# Shaping a minibinder against a winged helix-turn-helix domain

The surface our binder covers is a patchwork of helix, loop and strand, with hydrophobic side chains lying beside histidines and charged groups. It belongs to a winged helix-turn-helix domain-containing protein from an unclassified Streptomyces, and the binder has 87 residues.

Target sequence: MGRTRAAVLHAIATHPGCNTAELAAVLGIGPSGASQHATVLRQAGLVTTLRHRNSAVHTPTSTGLSLLMLHN

Starting binder: MEEAVKEAIKIMDEIMKFLKEKGAPKELRGLERLKEIFVDNEKDPKVLSTLIRAAEGFAKLFAPKYEEYSKLFKKLAKVLEKLKKLQ

In silico complex, binder last:
């Protein structure tokens, strides 16, 4: 897993229930960049996304968290 | 069934209290959002499975440093599993 993907996954894991705008703010990037990163992690099975009141809300999967523990 | 829902809410409120004490407003808002998702979707097994995985993962992430916090997430995961089985 690349350093950028690891940083994004860590941000999601340490900010439970974050939406895409909050993820962007934590990472210091634009919303479209945060959305692209979240999509890549979701497609890799490392993040799951819930729909709540018209917002996408991100949470890590157990696989994603296990990978973070291996790289720490 | 209704008792398990109340217990899950109580545990989430305990986690939010801990986050308030730590001065972690972004994490607190995220937990508030997860609680809203649970309340709105407590009968949806896909949502419950997602919340269970998140709670288990957070327990692993925080266990070395924040044992009380980690224990709350483990307890939450167990209560959510019980609720899912009752559905």
């Amino acid at each position: 897993m690349g350093r950028t993907r690891a940083a994004v996954l860590h941000a999601i894991a340490t900010h439970p229930g974050c939406n895409t705008a909050e993820l962007a703010a934590v990472l210091g990037i634009g919303p479209s960049g945060a959305s692209q990163h979240a999509t890549v992690l979701r497609q890799a099975g490392l993040v799951t996304t819930l729909r709540h009141r018209n917002s996408a809300v991100h949470t890590p999967t157990s696989t994603g968290l296990s990978l973070l523990m291996l790289h720490n | 069934m209704e008792e398990a829902v109340k217990e899950a809410i109580k545990i989430m409120d305990e986690i939010m209290k801990f986050l308030k004490e730590k001065g972690a407003p972004k994490e607190l808002r995220g937990l508030e959002r997860l609680k809203e998702i649970f309340v709105d979707n407590e009968k949806d097994p896909k949502v419950l499975s997602t919340l269970i995985r998140a709670a288990e993962g957070f327990a692993k992430l925080f266990a070395p440093k924040y044992e009380e916090y980690s224990k709350l997430f483990k307890k939450l995961a167990k209560v959510l599993e019980k609720l899912k089985k009752l559905q």

Every structure and binding outcome here is computed rather than measured.

At the start, the binder's second helix lays Leu34 against target Pro16 and Gly17, and Ile37 against target Leu50, His52 and Val57. From its third helix, Phe58 meets target Ala13, Pro16 and Pro60. Each design is compared with the working design, the best so far, and mutations are always in the binder.

## Arg29 to Tyr, Leu61 to Ile

Do these mutations raise, lower or preserve predicted binding? They lower it. Tyr29 hydrogen-bonds to target Glu22, which the arginine only grazed, but Ile61 keeps target Ala13 while losing Met69. Binder Glu36 also loses its hydrogen bond to target His52. A new hydrogen bond does not guarantee a net gain.

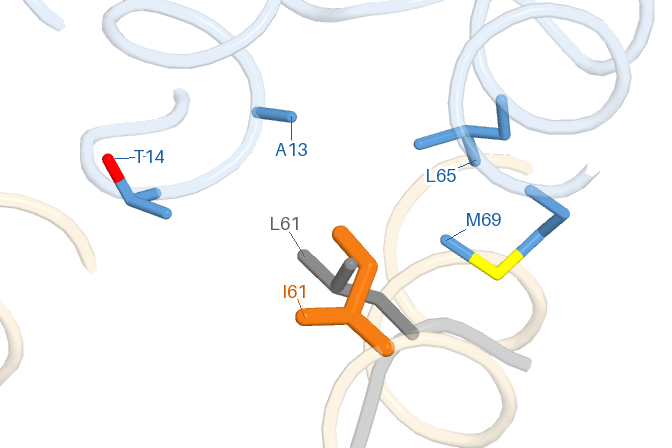
Leu61 to Ile near target Ala13 and Met69, with the old side chain gray, the new one orange and target residues blue. These views use one predicted model apiece and draw its polar contacts as dashes; the discussion ignores those that don't recur across predictions.

## Arg33 to Ser, Thr50 to Ser

What is the predicted consequence of these serines? Greatly reduced binding, with no reliable placement on the target. Arg33 had bonded to the backbone of target Gly17, paired with Glu22 and leaned on Val57, while Thr50 met target Leu50. Serine probably has too little reach and hydrophobic surface to replace all this.

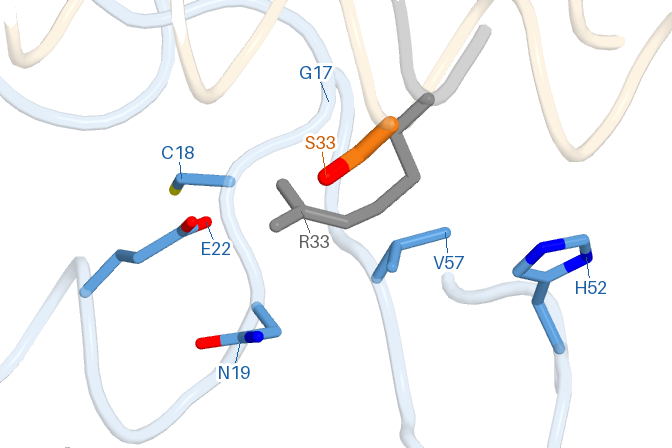
Arg33 to Ser beside target Gly17, Glu22 and Val57.

## Glu27 to Ser, Ile37 to His

Would this pair tighten or loosen the modelled grip? Loosen it, leaving the pose uncertain. Glu27 had rested on target His15, and Ile37 on target Leu50, His52 and Val57. A polar ring may fit that partly hydrophobic patch poorly.

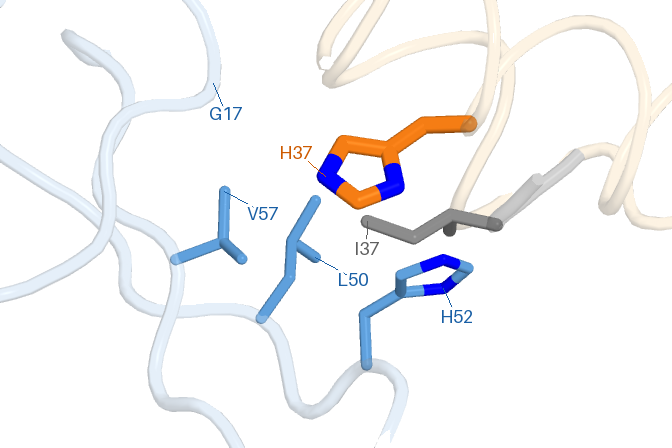
Ile37 to His among target Leu50, His52 and Val57.

## Thr50 to Asn, Leu61 to Trp

What is the predicted verdict here? Detrimental, again without a dependable pose. Asparagine is a more polar neighbour for target Leu50, and tryptophan may be too bulky where leucine met target Ala13 and Met69. Either could be responsible.

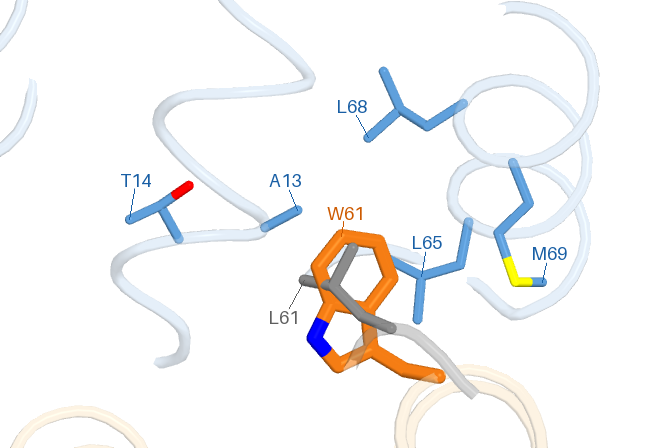
Leu61 to Trp near target Ala13, Leu65 and Met69.

## Glu27 to Ser, Glu36 to Gly

Do these mutations leave predicted affinity intact? Yes, it is about the same. Position 27 gives up target His15, and position 36 loses its hydrogen bond to target His52 and salt bridge with Arg53. These contacts appear dispensable here, which also casts suspicion on His37 in the earlier design with Ser27.

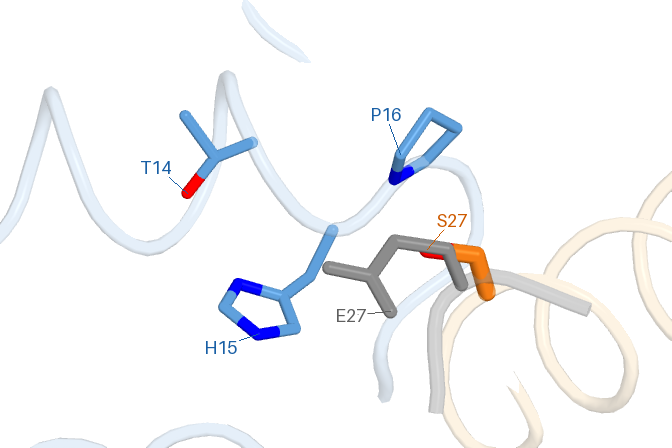
Glu27 to Ser beside target Thr14, His15 and Pro16.

## Lys60 to Met, Leu61 to Ala

Does this pair make a better binder? Yes, the prediction says it does. Met60 settles against target Met69, which lysine only brushed, while Ala61 largely withdraws from target Ala13 and Met69. The hydrophobic contact thus moves along by a residue, and the smaller side chain may let the helix sit more comfortably. Both mutations enter the working design.

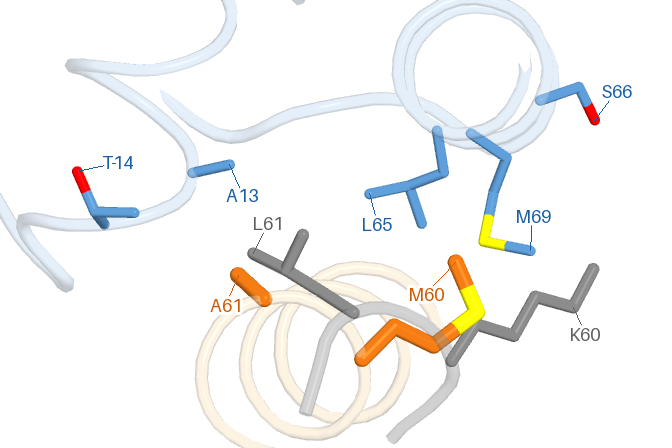
Leu61 to Ala and Lys60 to Met near target Ala13, Leu65 and Met69.

## Ile37 to Met, Tyr69 to Phe

Does predicted binding rise, fall or hold? It falls. Met37 keeps target His52 but loses Leu50, suggesting that the flexible chain fits less well than branched isoleucine. Binder position 69, in a loop, makes no lasting target contact either way, though it could matter to the fold.

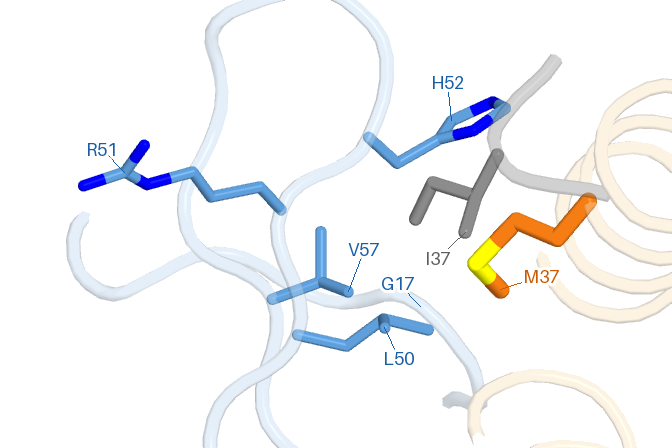
Ile37 to Met beside target Leu50, His52 and Val57.

## Lys26 to Ser, Phe62 to Met

How would we sum up the computed effect? Enhanced binding. Position 62 trades the ring's contact with target Pro16 for a methionine contact with Thr14, and binder Asp40 takes over from Glu36 in hydrogen-bonding to target His52. Neither residue at 26 holds the target steadily. Methionine's flexibility may help, but the contacts cannot assign the credit. Both mutations are carried forward.

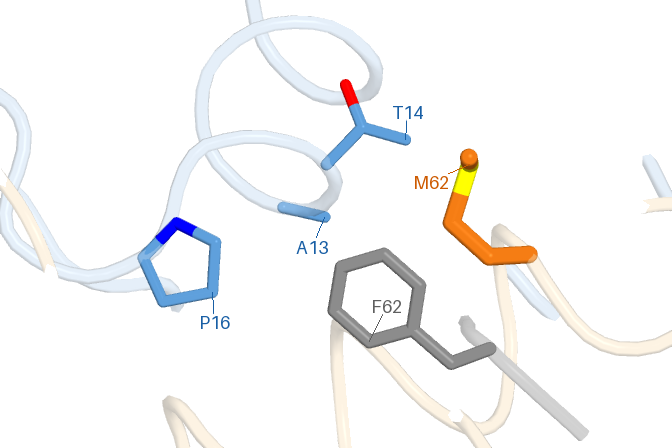
Phe62 to Met near target Ala13, Thr14 and Pro16.

## Leu34 to Arg, Val47 to Asn

Should we expect a tighter or looser grip? Much looser, with no trustworthy pose. Leu34 had covered target Pro16 and Gly17, whereas Val47 only skimmed target Leu50. Putting a charge into the leucine's nonpolar contact is the likelier problem.

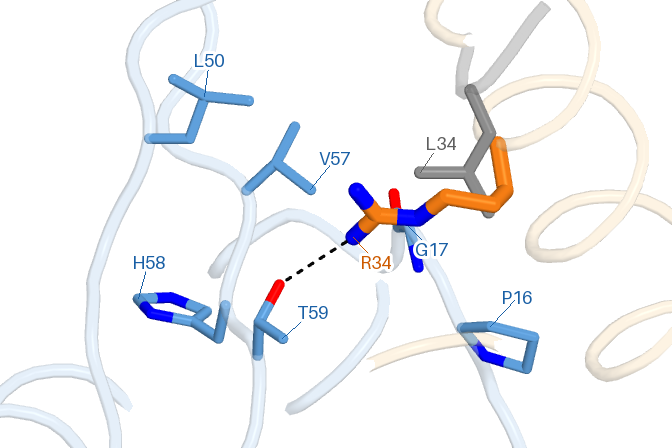
Leu34 to Arg near target Pro16, Gly17, Leu50 and Val57.

## Arg33 to Val, Ile37 to Ser

What verdict does the prediction give? Beneficial, and the binder shifts on the target. Val33 gives up arginine's bonds to target Gly17 and Glu22 and lies against Ser55 and Val57. Ser37 retains only target His52, while binder Leu34 moves from target Pro16 and Gly17 onto Leu50 and Val57, where Ile37 had been. Binder Ser26 now hydrogen-bonds to target Glu22.

The smaller side chains seem to permit a new fit. Serine at 33 fared badly with another partner, so shrinking that position is not a sufficient explanation. Both mutations join the working design.

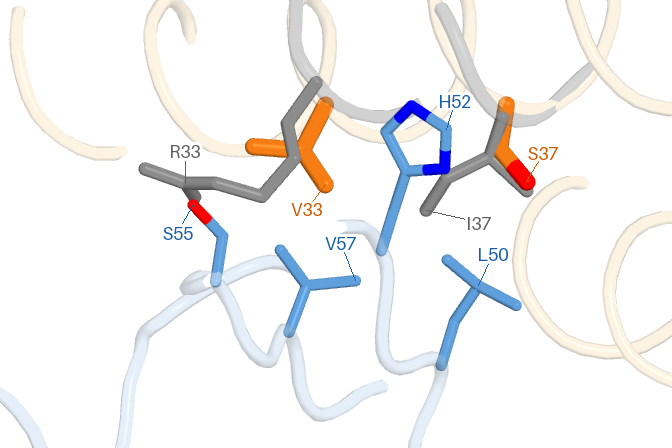
Arg33 to Val and Ile37 to Ser near target Leu50, His52, Ser55 and Val57, with the old binder laid onto the new pose.

## Glu36 to Gly, Thr50 to Glu

Does modelled affinity survive these changes? No, it drops. Position 36 only grazes target His52 before and after, as position 50 does target Thr48, Thr49 and Leu50. Binder Phe58 loses target Thr59. The contacts explain little, though glycine could weaken the helix and glutamate may suit these uncharged neighbours poorly.

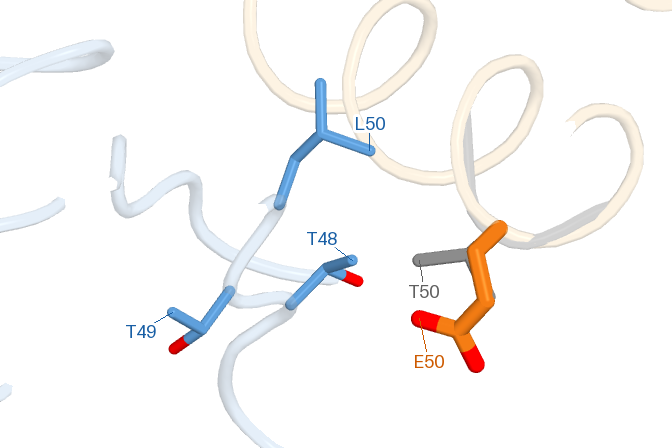
Thr50 to Glu beside target Thr48, Thr49 and Leu50.

## Glu36 to Gly, Lys65 to Asn

Is this a better binder by prediction? No, a worse one. Lys65 had hydrogen-bonded to the backbone of target Thr14, and the shorter asparagine does not. Binder Phe58 again loses target Thr59. Gly36 is shared with the previous design, so although it was tolerated in the original pose, it may contribute here.

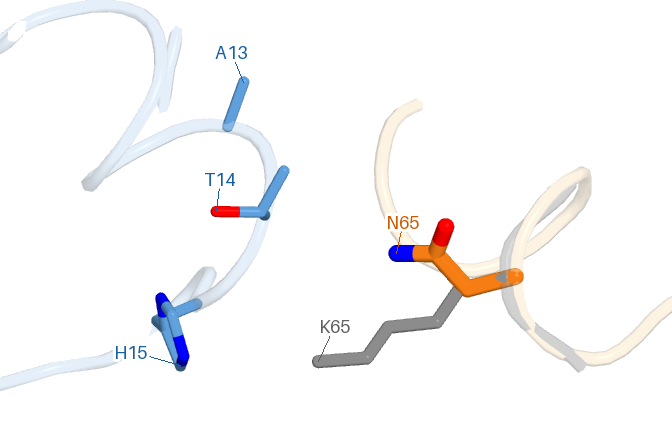
Lys65 to Asn near target Ala13, Thr14 and His15.

## Leu51 to Ala, Arg53 to Lys

Is computed binding raised, lowered or preserved? Preserved. Ala51 still reaches target Leu50, and Lys53 keeps a positive charge at the fringe of target Thr48 and Thr59. Binder Thr50 gains contact with target Leu50 as binder Leu34 loses it, perhaps an even exchange. The working design stays as it is.

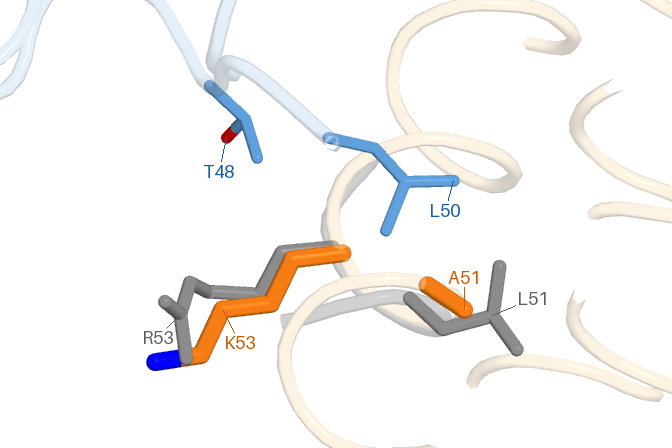
Leu51 to Ala and Arg53 to Lys beside target Thr48 and Leu50.

## Arg29 to His, Gly57 to Lys

What follows for predicted binding? It is sharply reduced, and the pose becomes uncertain. Arg29 had formed a salt bridge with target Glu22, which a shorter, mostly neutral histidine is unlikely to keep. Gly57 lay near target Thr59 and Pro60, where lysine may find no room.

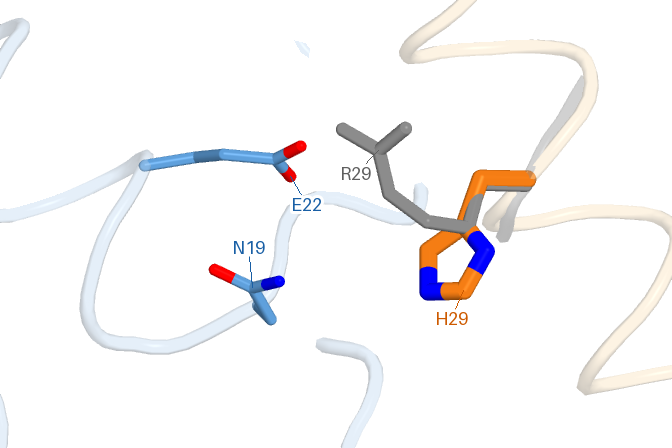
Arg29 to His near target Asn19 and Glu22, with the variant laid onto the earlier design's pose.

## Asn41 to Lys, Lys65 to Asp

Would these tighten or loosen the predicted hold? Loosen it greatly. Lys41 gains a firmer contact with target His52, but Asp65 cannot donate lysine's hydrogen bond to the target Thr14 backbone. Binder Ala54 also loses target Thr48 and Thr59, and binder Met62 loses target Pro16. Both designs that replace Lys65 fare worse, suggesting that it helps anchor this helix.

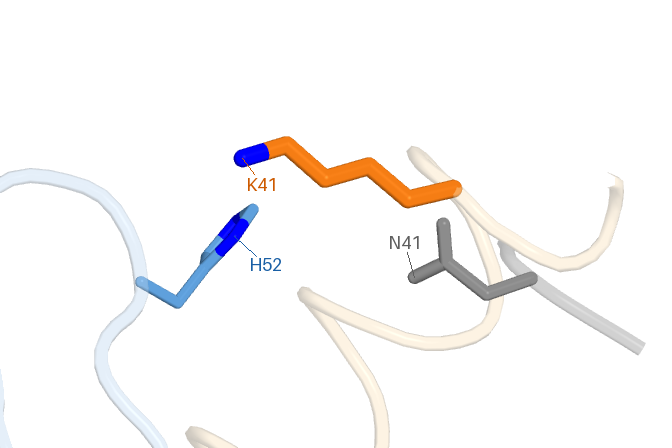
Asn41 to Lys beside target His52.

## Ser37 to Met, Met62 to Gln

And the computed verdict on this pair? Strongly detrimental, with another shift in pose. Met37 adds target Val57 to its His52 contact, while Gln62 trades target Pro16 for Thr14. Binder Val33 leaves target Ser55 and Val57, and binder Ser26 switches from target Glu22 to His15. Restoring bulk at 37 may undo the earlier fit, though the polar glutamine could also contribute.

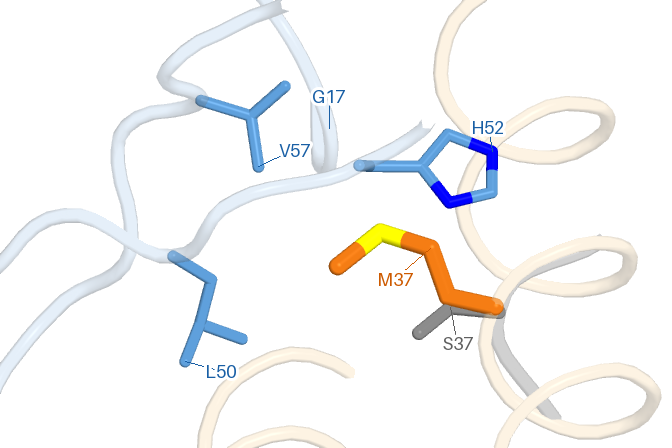
Ser37 to Met near target Leu50, His52 and Val57, with the old binder laid onto the new pose.

## Ala54 to Val, Ala61 to Glu

Is predicted affinity left intact? No, it drops steeply, and no reliable pose emerges. Ala54 had sat against target Thr48, its backbone hydrogen-bonded to Thr59, while Ala61 nestled by target Pro16 and Pro60. Valine may crowd the first site, and glutamate would bring bulk and charge between the prolines.

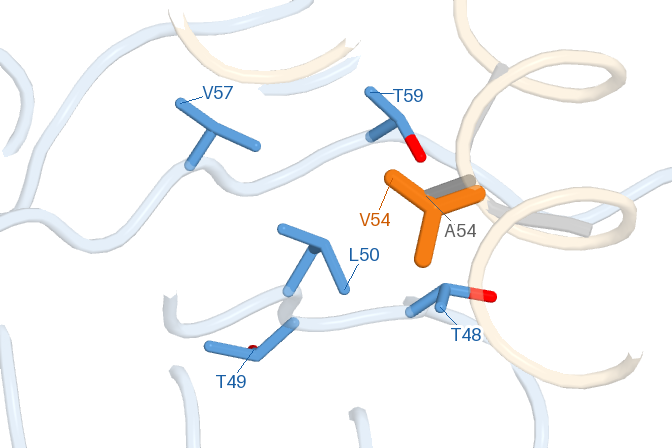
Ala54 to Val near target Thr48 and Thr59, with the variant laid onto the earlier design's pose.

## Glu36 to Lys, Phe58 to Arg

Do these mutations make a better binder in the model? No, a far worse one, without a convincing pose. Glu36 only brushed target His52, whereas Phe58 covered target Pro16, Gly17 and Thr59. Swapping that ring for a charged chain is the likelier cause, though lysine near target Arg53 may also be unwelcome.

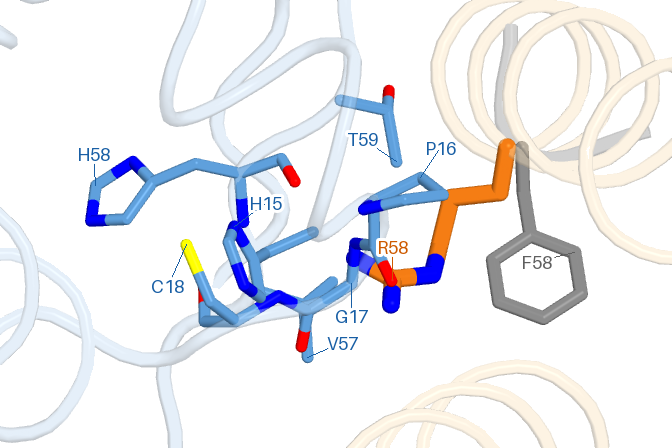
Phe58 to Arg near target Pro16, Gly17 and Thr59, with the variant laid onto the earlier design's pose.

## What this target wants

The best design carries Lys26 to Ser, Arg33 to Val, Ile37 to Ser, Lys60 to Met, Leu61 to Ala and Phe62 to Met. It is predicted to bind far better than the start, with a confidently modelled interface.

Final binder: MEEAVKEAIKIMDEIMKFLKEKGAPSELRGLEVLKESFVDNEKDPKVLSTLIRAAEGFAMAMAPKYEEYSKLFKKLAKVLEKLKKLQ

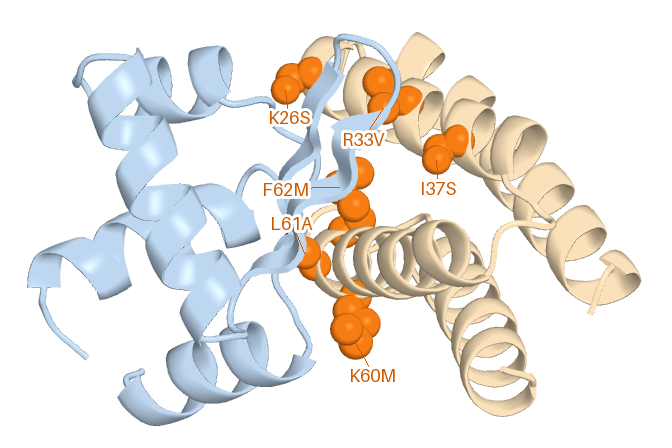
The final complex, with the target pale blue, the binder pale orange and side chains that differ from the start as orange spheres.

Because mutations came in pairs, preferences at single positions are inferences. On the binder's second helix, the predictions favor hydrophobic Val33 and Leu34 over target Val57 and Leu50, with a small Ser37 beside target His52. Polar residues flank them: Ser26 and Arg29 engage target Glu22, and Asp40 engages target His52 and Arg53.

On the third helix, they favor small alanines at 54 and 61, glycine at 57, and the Phe58 ring over target Pro16, Gly17 and Thr59. Met60 meets target Ser62 and Leu65, Met62 meets target Pro16, and Lys65 supplies a long hydrogen-bond donor for the target Thr14 backbone. Binder positions 51 and 53 appear more forgiving.

The predictions argue against charge at binder positions 34, 58 and 61, added bulk at 37, 54 and 57, and short replacements for Lys65. They favor a close, mainly nonpolar centre with polar bonds around its rim.